Target, a thioredoxin family protein from Bacillus: MVVEEWQEIRTGDIMKHKELALFLFTPICGTCKLAEKMLTVIQELLPDFPIKKVNLNYTPELASEWEIQSVPCLLLFKHGVLIKKIFAFQSVDYLYKEIKYLCSTEE

Starting minibinder, 79 residues: NSRAFYRSLSPEERRRFLRAMVRVFVEDANEEAREHGIPRDPEYYRRALDQSMRDLSEYIPDVDEREVAELFERFFLAQ

A model of the two together, with the target as the first chain:
């Protein structure tokens, strides 16, 4: 499976999803390829969980709005609310556990 | 830990995990070969397969080497 790229983010795109992961990258980012490969493994494990990627060069306003200090970055949203920013991807099992925790906290 | 993670997966998720990991290993090997001008010869792929087996053993201590090699070769031929 391939992580879908959003070229632009509109008001409500994030709100459409109960839970959502946004992967933020730039083309010159040396470590972003590895981060994306980890996310493709996660997408295979969780085919119904929405993971999207966004090139910050096309949406630079997101960096200041969400205080993105570096890429790669994974933003975890629940009901349109930013719950967590992950800059150190660590491992596939770390990312899987973070996403499962996000999905389990709604009560 | 990695073994606990793998054991927590359903049988279907375990199969998906193995295939996804091997696909990534092949992509990494091909990218490394391209970036450094390394011939993709049998010796290179043997080293890459061996590294893949070591990485997978953290999750699956009894991983079937024949199954991994078959997937590795399949993805290699597809790329």
């Amino acid at each position: 499976m391939v992580v879908e790229e959003w070229q632009e983010i509109r008001t409500g795109d994030i709100m459409k999803h109960k839970e959502l992961a946004l992967f933020l990258f730039t083309p010159i980012c040396g470590t972003c390829k590895l981060a994306e490969k980890m996310l493709t493994v996660i997408q295979e494990l969780l085919p119904d969980f929405p993971i999207k990627k966004v090139n910050l060069n096309y949406t630079p306003e997101l960096a200041s709005e969400w205080e993105i200090q570096s890429v790669p970055c994974l933003l975890l949203f629940k009901h349109g609310v930013l719950i967590k920013k992950i800059f150190a991807f660590q491992s596939v099992d770390y990312l899987y556990k973070e996403i499962k925790y996000l999905c389990s906290t709604e009560e | 830990n990695s073994r606990a993670f793998y054991r927590s997966l359903s049988p279907e998720e375990r199969r998906r995990f193995l295939r996804a990991m091997v696909r990534v290993f092949v992509e990494d090997a091909n990218e490394e070969a391209r970036e450094h001008g390394i011939p993709r010869d049998p010796e290179y792929y043997r080293r890459a397969l061996d590294q893949s087996m070591r990485d997978l053993s953290e999750y699956i201590p009894d991983v079937d080497e024949r199954e991994v090699a078959e997937l590795f070769e399949r993805f290699f031929l597809a790329q």

The site was a mostly helical face of the target. V41, L45 and Y96 formed a hydrophobic patch, with T40, P47, V92 and the acidic E44 and D93 nearby, while K33 and K37 made one end positively charged. The starting binder laid its second helix along this face. Binder R16 met target E44 and P47, binder F17, A20 and M21 gathered around target V41, and binder V24, D28 and E31 faced the lysine end. Binder F5, in the first helix, and L9, in the following loop, rested against target Y96.

Every gain, loss or tie below is a computed estimate, and the structures too were modelled rather than measured. Each mutant was built on and compared with the best design at that point, called the parent sequence.

The first mutant combined N1H, A20H and M21Y, and its predicted affinity was much lower. In the parent sequence, A20 had sat against target V41 and E44, M21 had also touched V41, and N1 had only grazed target D93. The mutant could not be placed reliably on the target, so its contacts are unknown. Putting two rings next to V41 may have crowded the helix off the surface, though no single change can be blamed.

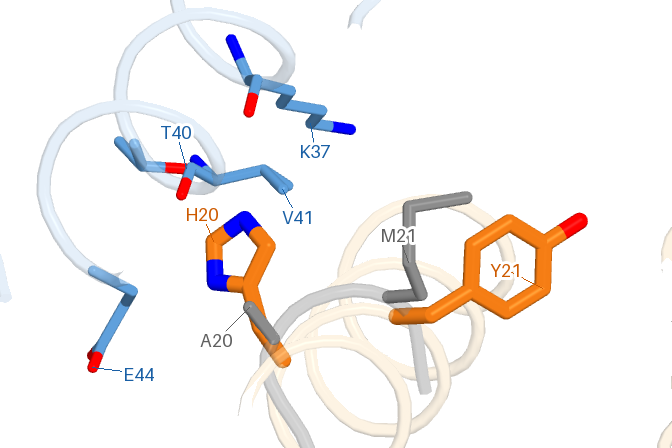
Binder changes M21Y and A20H, overlaid on the earlier pose near target K37, T40, V41 and E44, with old side chains gray, new ones orange and target residues blue. In every panel, a dashed line is a polar contact in that particular model; the text counts only contacts that most of the models share.

L9D, V24L and E31G together lowered predicted affinity sharply. L9 had leaned on target Y96, V24 had lain against target K37, and E31 had formed salt bridges with target K33 and K37. No dependable binding mode emerged. Each change carried a plausible cost: aspartate put a charge at a hydrophobic contact, leucine needed more room than valine, and glycine removed the carboxylate while making the helix less stable.

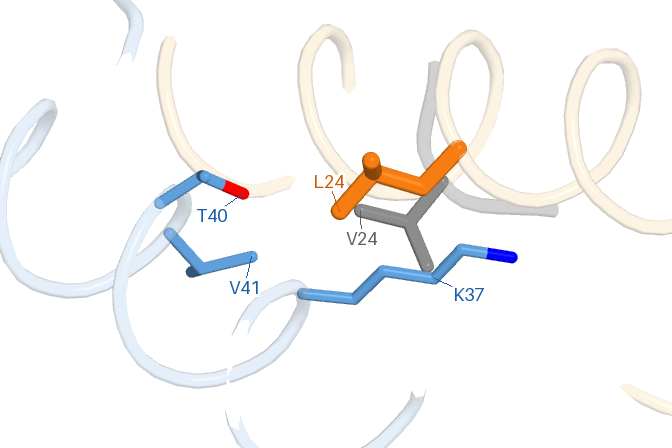
Binder V24L, superimposed on the earlier pose, with target K37, T40 and V41.

With E27N, predicted affinity stayed about the same. Neither side chain at this second-helix position kept up a contact with the target. Binder E31 lost its salt bridge to target K37, which suggests that this particular pairing was dispensable. The starting design remained the parent sequence.

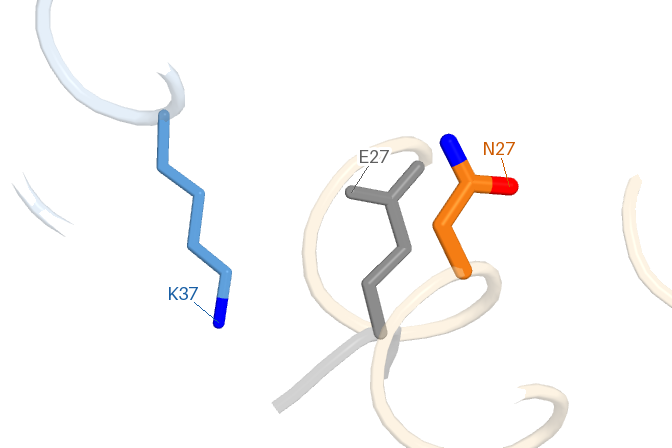
Binder E27N shown with target K37.

A20G gave a much higher predicted affinity, and this mutant became the parent sequence. The alanine had pressed against target V41 and E44, whereas glycine hardly reached them. New contacts appeared one helical turn away on each side, between binder R16 and target L45 and between binder V24 and target T40, although the bridge from binder E31 to target K37 was lost. Glycine usually costs helix stability, but it also lets helices approach very closely. The likely reading is that even a methyl group had acted as a spacer here, and removing it let the neighbors settle onto the target.

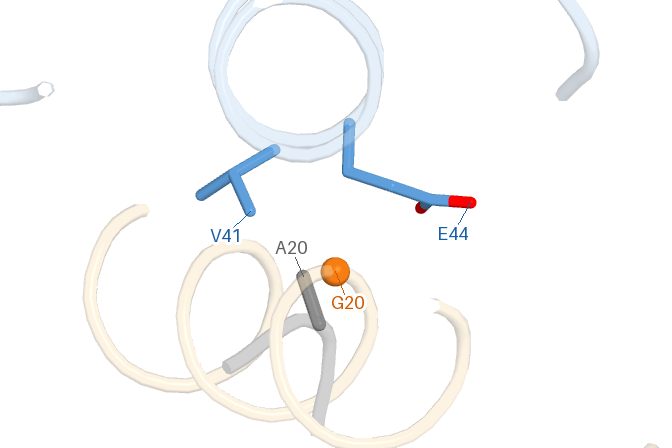
Binder A20G beside target V41 and E44.

Predicted affinity fell far below that of the new parent sequence with G20M, R23K and D28E, and the model found no trustworthy placement. R23 had touched target T40 and paired with target E44, while D28 had lain against target K37 in a salt bridge. Both replacements kept the charge but altered its reach or geometry. Methionine at position 20 is the natural suspect, since even alanine seemed too large there, but it was not tested alone.

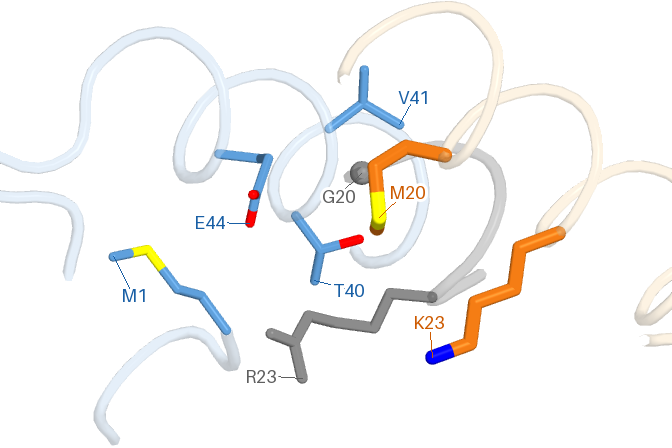
Binder G20M and R23K with target M1, T40, V41 and E44.

The mutant carrying L9I, V24E and E31F also had a much lower predicted affinity. It sat on the target in a different pose. I9 lacked the leucine's contact with target Y96, and E24 left the valine's place by target K37 and T40 to pair with target K33. That lysine had been the partner of binder E31, whose replacement only brushed target Y58. Moving the negative charge two turns along the helix may have encouraged the rearrangement.

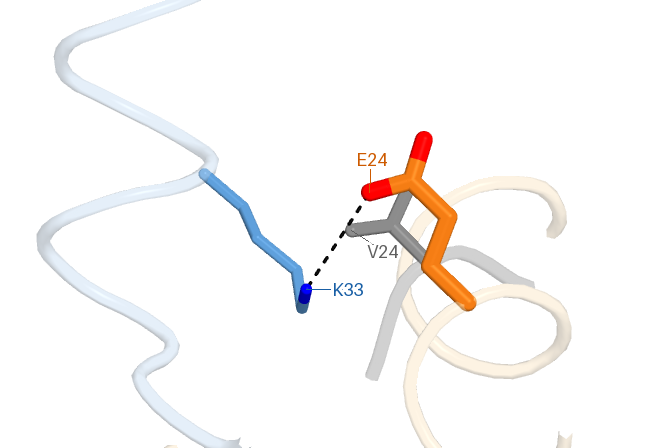
Binder V24E and target K33, with the old binder overlaid on the new pose.

E13R made little difference to predicted affinity and was not kept. E13, early in the second helix, had hydrogen bonded to target Y96. Arginine preserved that bond, added one to the backbone of target L45, and lay against both residues. It also brought a positive charge close to target K100, so repulsion may have cancelled the benefit of the extra contacts.

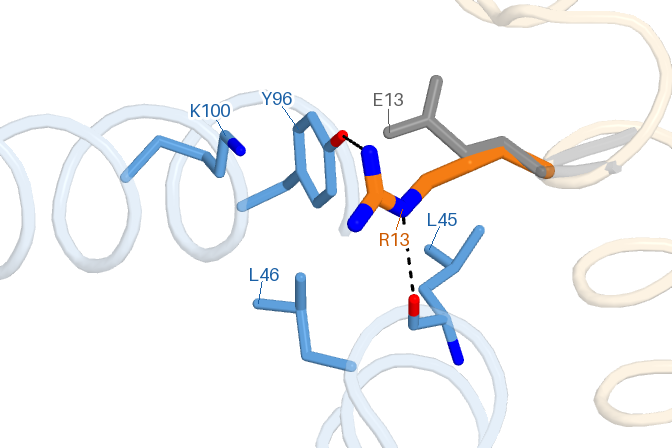
Binder E13R among target L45, L46, Y96 and K100.

Combining F17W, R23Y and V24Q led to a far lower predicted affinity, with no reliable complex to inspect. F17 had covered target V41 and L45, and tryptophan may have been too large for that space. Tyrosine could not reproduce the salt bridge from R23 to target E44, and glutamine put a longer, polar group where valine had fitted against target K37 and T40. Any of these could have contributed.

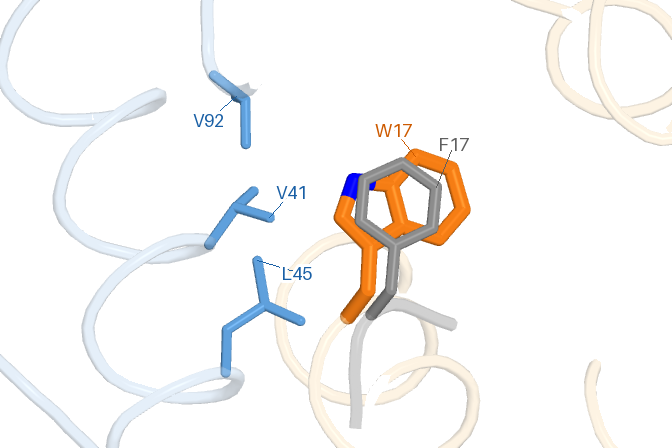
Binder F17W, placed on the earlier pose, near target V41, L45 and V92.

For E13D, M21Q and V24W, predicted affinity was again much lower. The shorter D13 lost the hydrogen bond to target Y96, Q21 kept only a faint contact with target V41, and binder L9 came away from Y96. Meanwhile W24 spread across target L34, K37, M38 and V41, and binder E31 regained its bridge to K37. A large side chain can collect contacts without improving a design. Here it may have propped the helix up, or the losses elsewhere may simply have outweighed it.

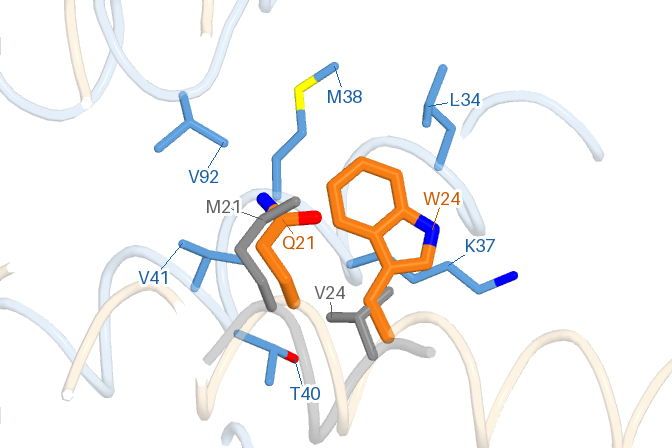
Binder V24W and M21Q with target L34, K37, M38, T40, V41 and V92.

E13L left predicted affinity essentially level. Leucine traded the hydrogen bond to target Y96 for a hydrophobic contact with target L45, and binder L9 lost its hold on Y96. Position 13 had now accepted acidic, basic and nonpolar side chains, so that hydrogen bond did not look essential. The parent sequence kept E13.

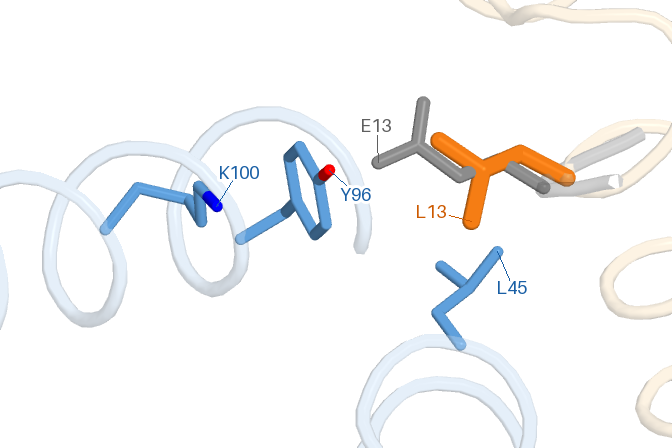
Binder E13L near target L45, Y96 and K100.

F17Y, M21L and V26A raised predicted affinity, and all three joined G20 in the parent sequence. Y17 covered target V41 and L45 as phenylalanine had, L21 touched V41 more lightly than methionine, and position 26 had no lasting target contact before or after. Farther along, binder E35 gained a salt bridge to target K33. Alanine favors a helix more than valine does, which might have helped, but the local contacts do not readily explain the gain, and the credit belongs to the set.

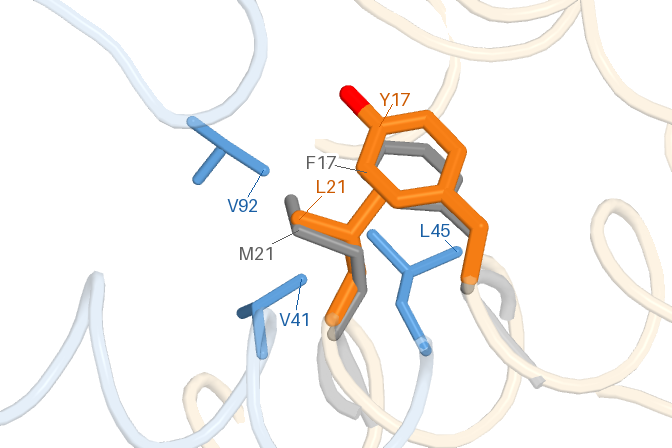
Binder F17Y and M21L beside target V41, L45 and V92.

A large drop in predicted affinity followed L9F, L21V and D28L. F9 reached target L45 as well as Y96, and V21 remained marginal against target V41. L28 still touched target K37 but could not form a salt bridge, and binder E27 and E31 paired with that lysine instead. Those substitutes may have been worth less than the aspartate, and a beta-branched valine may also have weakened the helix.

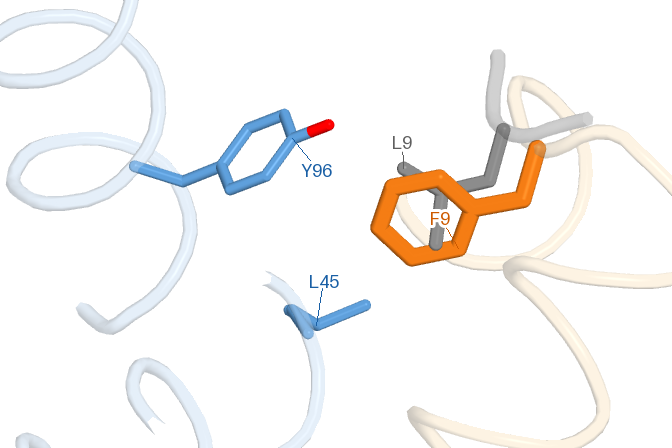
Binder L9F with target L45 and Y96.

The F5W, R16P and G20N mutant came out far lower in predicted affinity and had no well-defined position on the target. F5 had nestled among target L45, V92, D93 and Y96, and R16 had stretched across target E44, L45 and P47. Tryptophan may have overfilled the first spot, while proline removed a long side chain and probably disturbed the second helix. Asparagine also restored bulk at position 20, where glycine had done best.

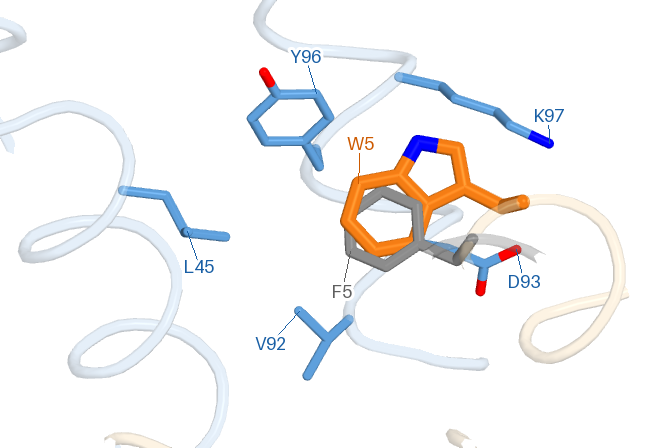
Binder F5W among target L45, V92, D93, Y96 and K97.

On its own, V24E lowered predicted affinity. Glutamate touched target K37 and T40 as valine had, but made no salt bridge despite the neighboring lysine. Binder D28 no longer lay closely against K37 and binder E35 lost its bridge to target K33, although binder E31 gained one to K37. Position 24 seems to suit a compact nonpolar group, perhaps because it meets the hydrocarbon stem of the lysine more than its charged tip.

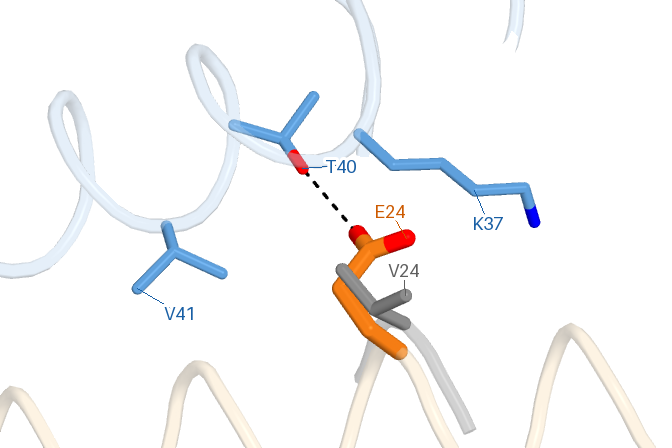
Binder V24E next to target K37, T40 and V41.

Predicted affinity was about unchanged by S2P, which was not carried forward. Neither residue held a contact with the target. Proline is often tolerated at the start of a helix, where its missing backbone NH matters little, and that probably applied here.

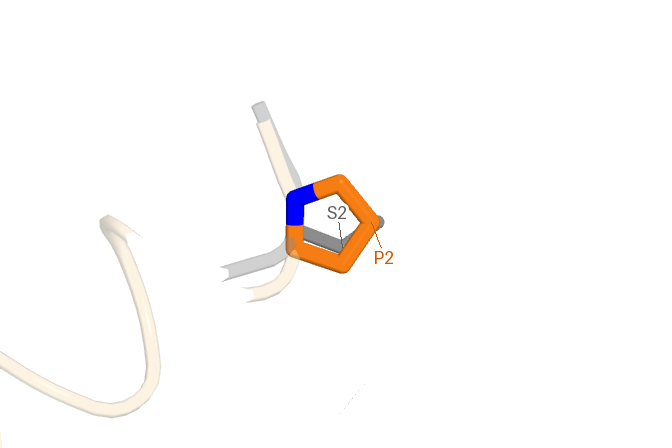
Binder S2P, with no target residue near enough to draw.

P42A was likewise neutral for predicted affinity. This position lay in the binder's third helix and did not engage the target with either side chain, so the parent sequence retained its proline.

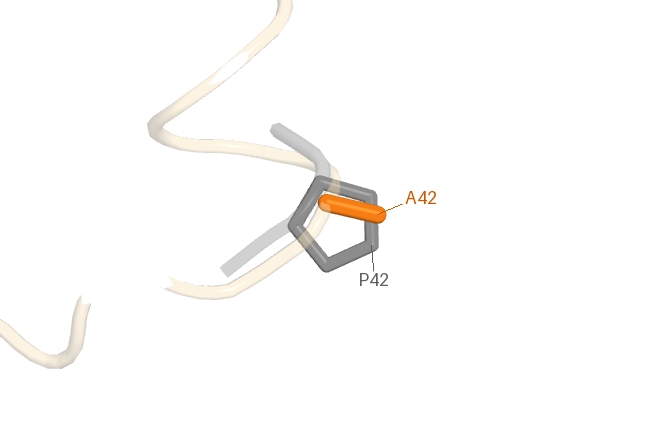
Binder P42A, with no target residue within drawing range.

Y17T, R19K and V24S brought predicted affinity down steeply. T17 still reached target V41 but not L45, K19 lost the arginine's contact and salt bridge with target E44, and S24 hydrogen bonded to target K37 while losing T40. The pose shifted, separating binder L9 and E13 from target Y96. Binder R16 traded its close fit against target E44 for a hydrogen bond to that residue's backbone, and binder E13 and L21 found target L45 and K37, respectively. These new contacts apparently could not make up for the reduced hydrophobic cover and the lost charge pair.

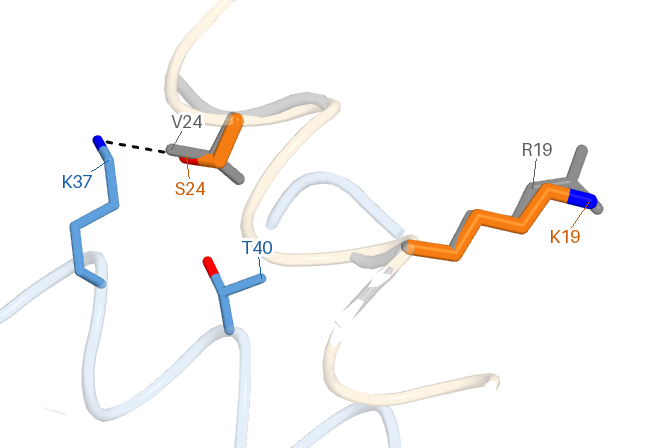
Binder V24S and R19K with target K37 and T40, the old binder superimposed on the new pose.

N1G produced no appreciable change in predicted affinity and was not kept. The binder's N-terminal residue made no persistent target contact as either asparagine or glycine.

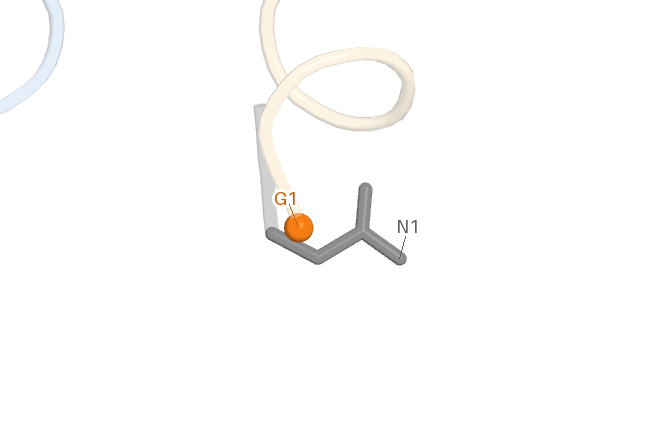
Binder N1G, with no target residue close enough to show.

The best design overall carried A20G, F17Y, M21L and V26A. Its predicted affinity was much higher than that of the starting binder, and its interface was modelled with confidence.

Final sequence: NSRAFYRSLSPEERRRYLRGLVRVFAEDANEEAREHGIPRDPEYYRRALDQSMRDLSEYIPDVDEREVAELFERFFLAQ

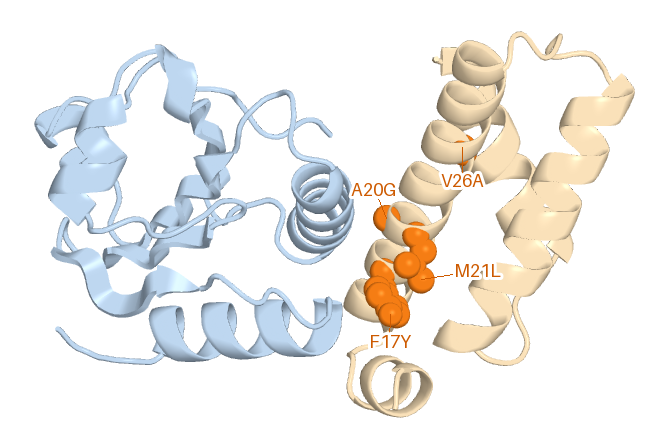
The whole final complex, with the target pale blue, the binder pale orange and the side chains that differ from the start as orange spheres.

For this target, the predictions favored a helix lying close against target V41 and E44, with glycine at binder position 20. That was the only gain traced to a single change. Around it, they favored an aromatic ring at 17 over target V41 and L45, a compact valine at 24 against target K37 and T40, and binder F5 and L9 on the patch around target Y96. Y17, L21 and A26 were favored as a group. Complementary charges completed the modelled interface: binder R16 lay across target E44, L45 and P47, binder R19 and R23 paired with E44, binder D28 with target K37, and binder E31 and E35 with target K33. Positions 1, 2, 13, 27 and 42 tolerated the single changes tried.

The predictions argued against anything larger than glycine at 20 and against glutamate at 24. With less certainty, because the changes came in groups, they also disfavored tryptophan at 5 or 17, a small polar residue at 17, bulkier or polar residues at 24, proline within the contact helix, and removing the charges that faced target E44, K37 and K33.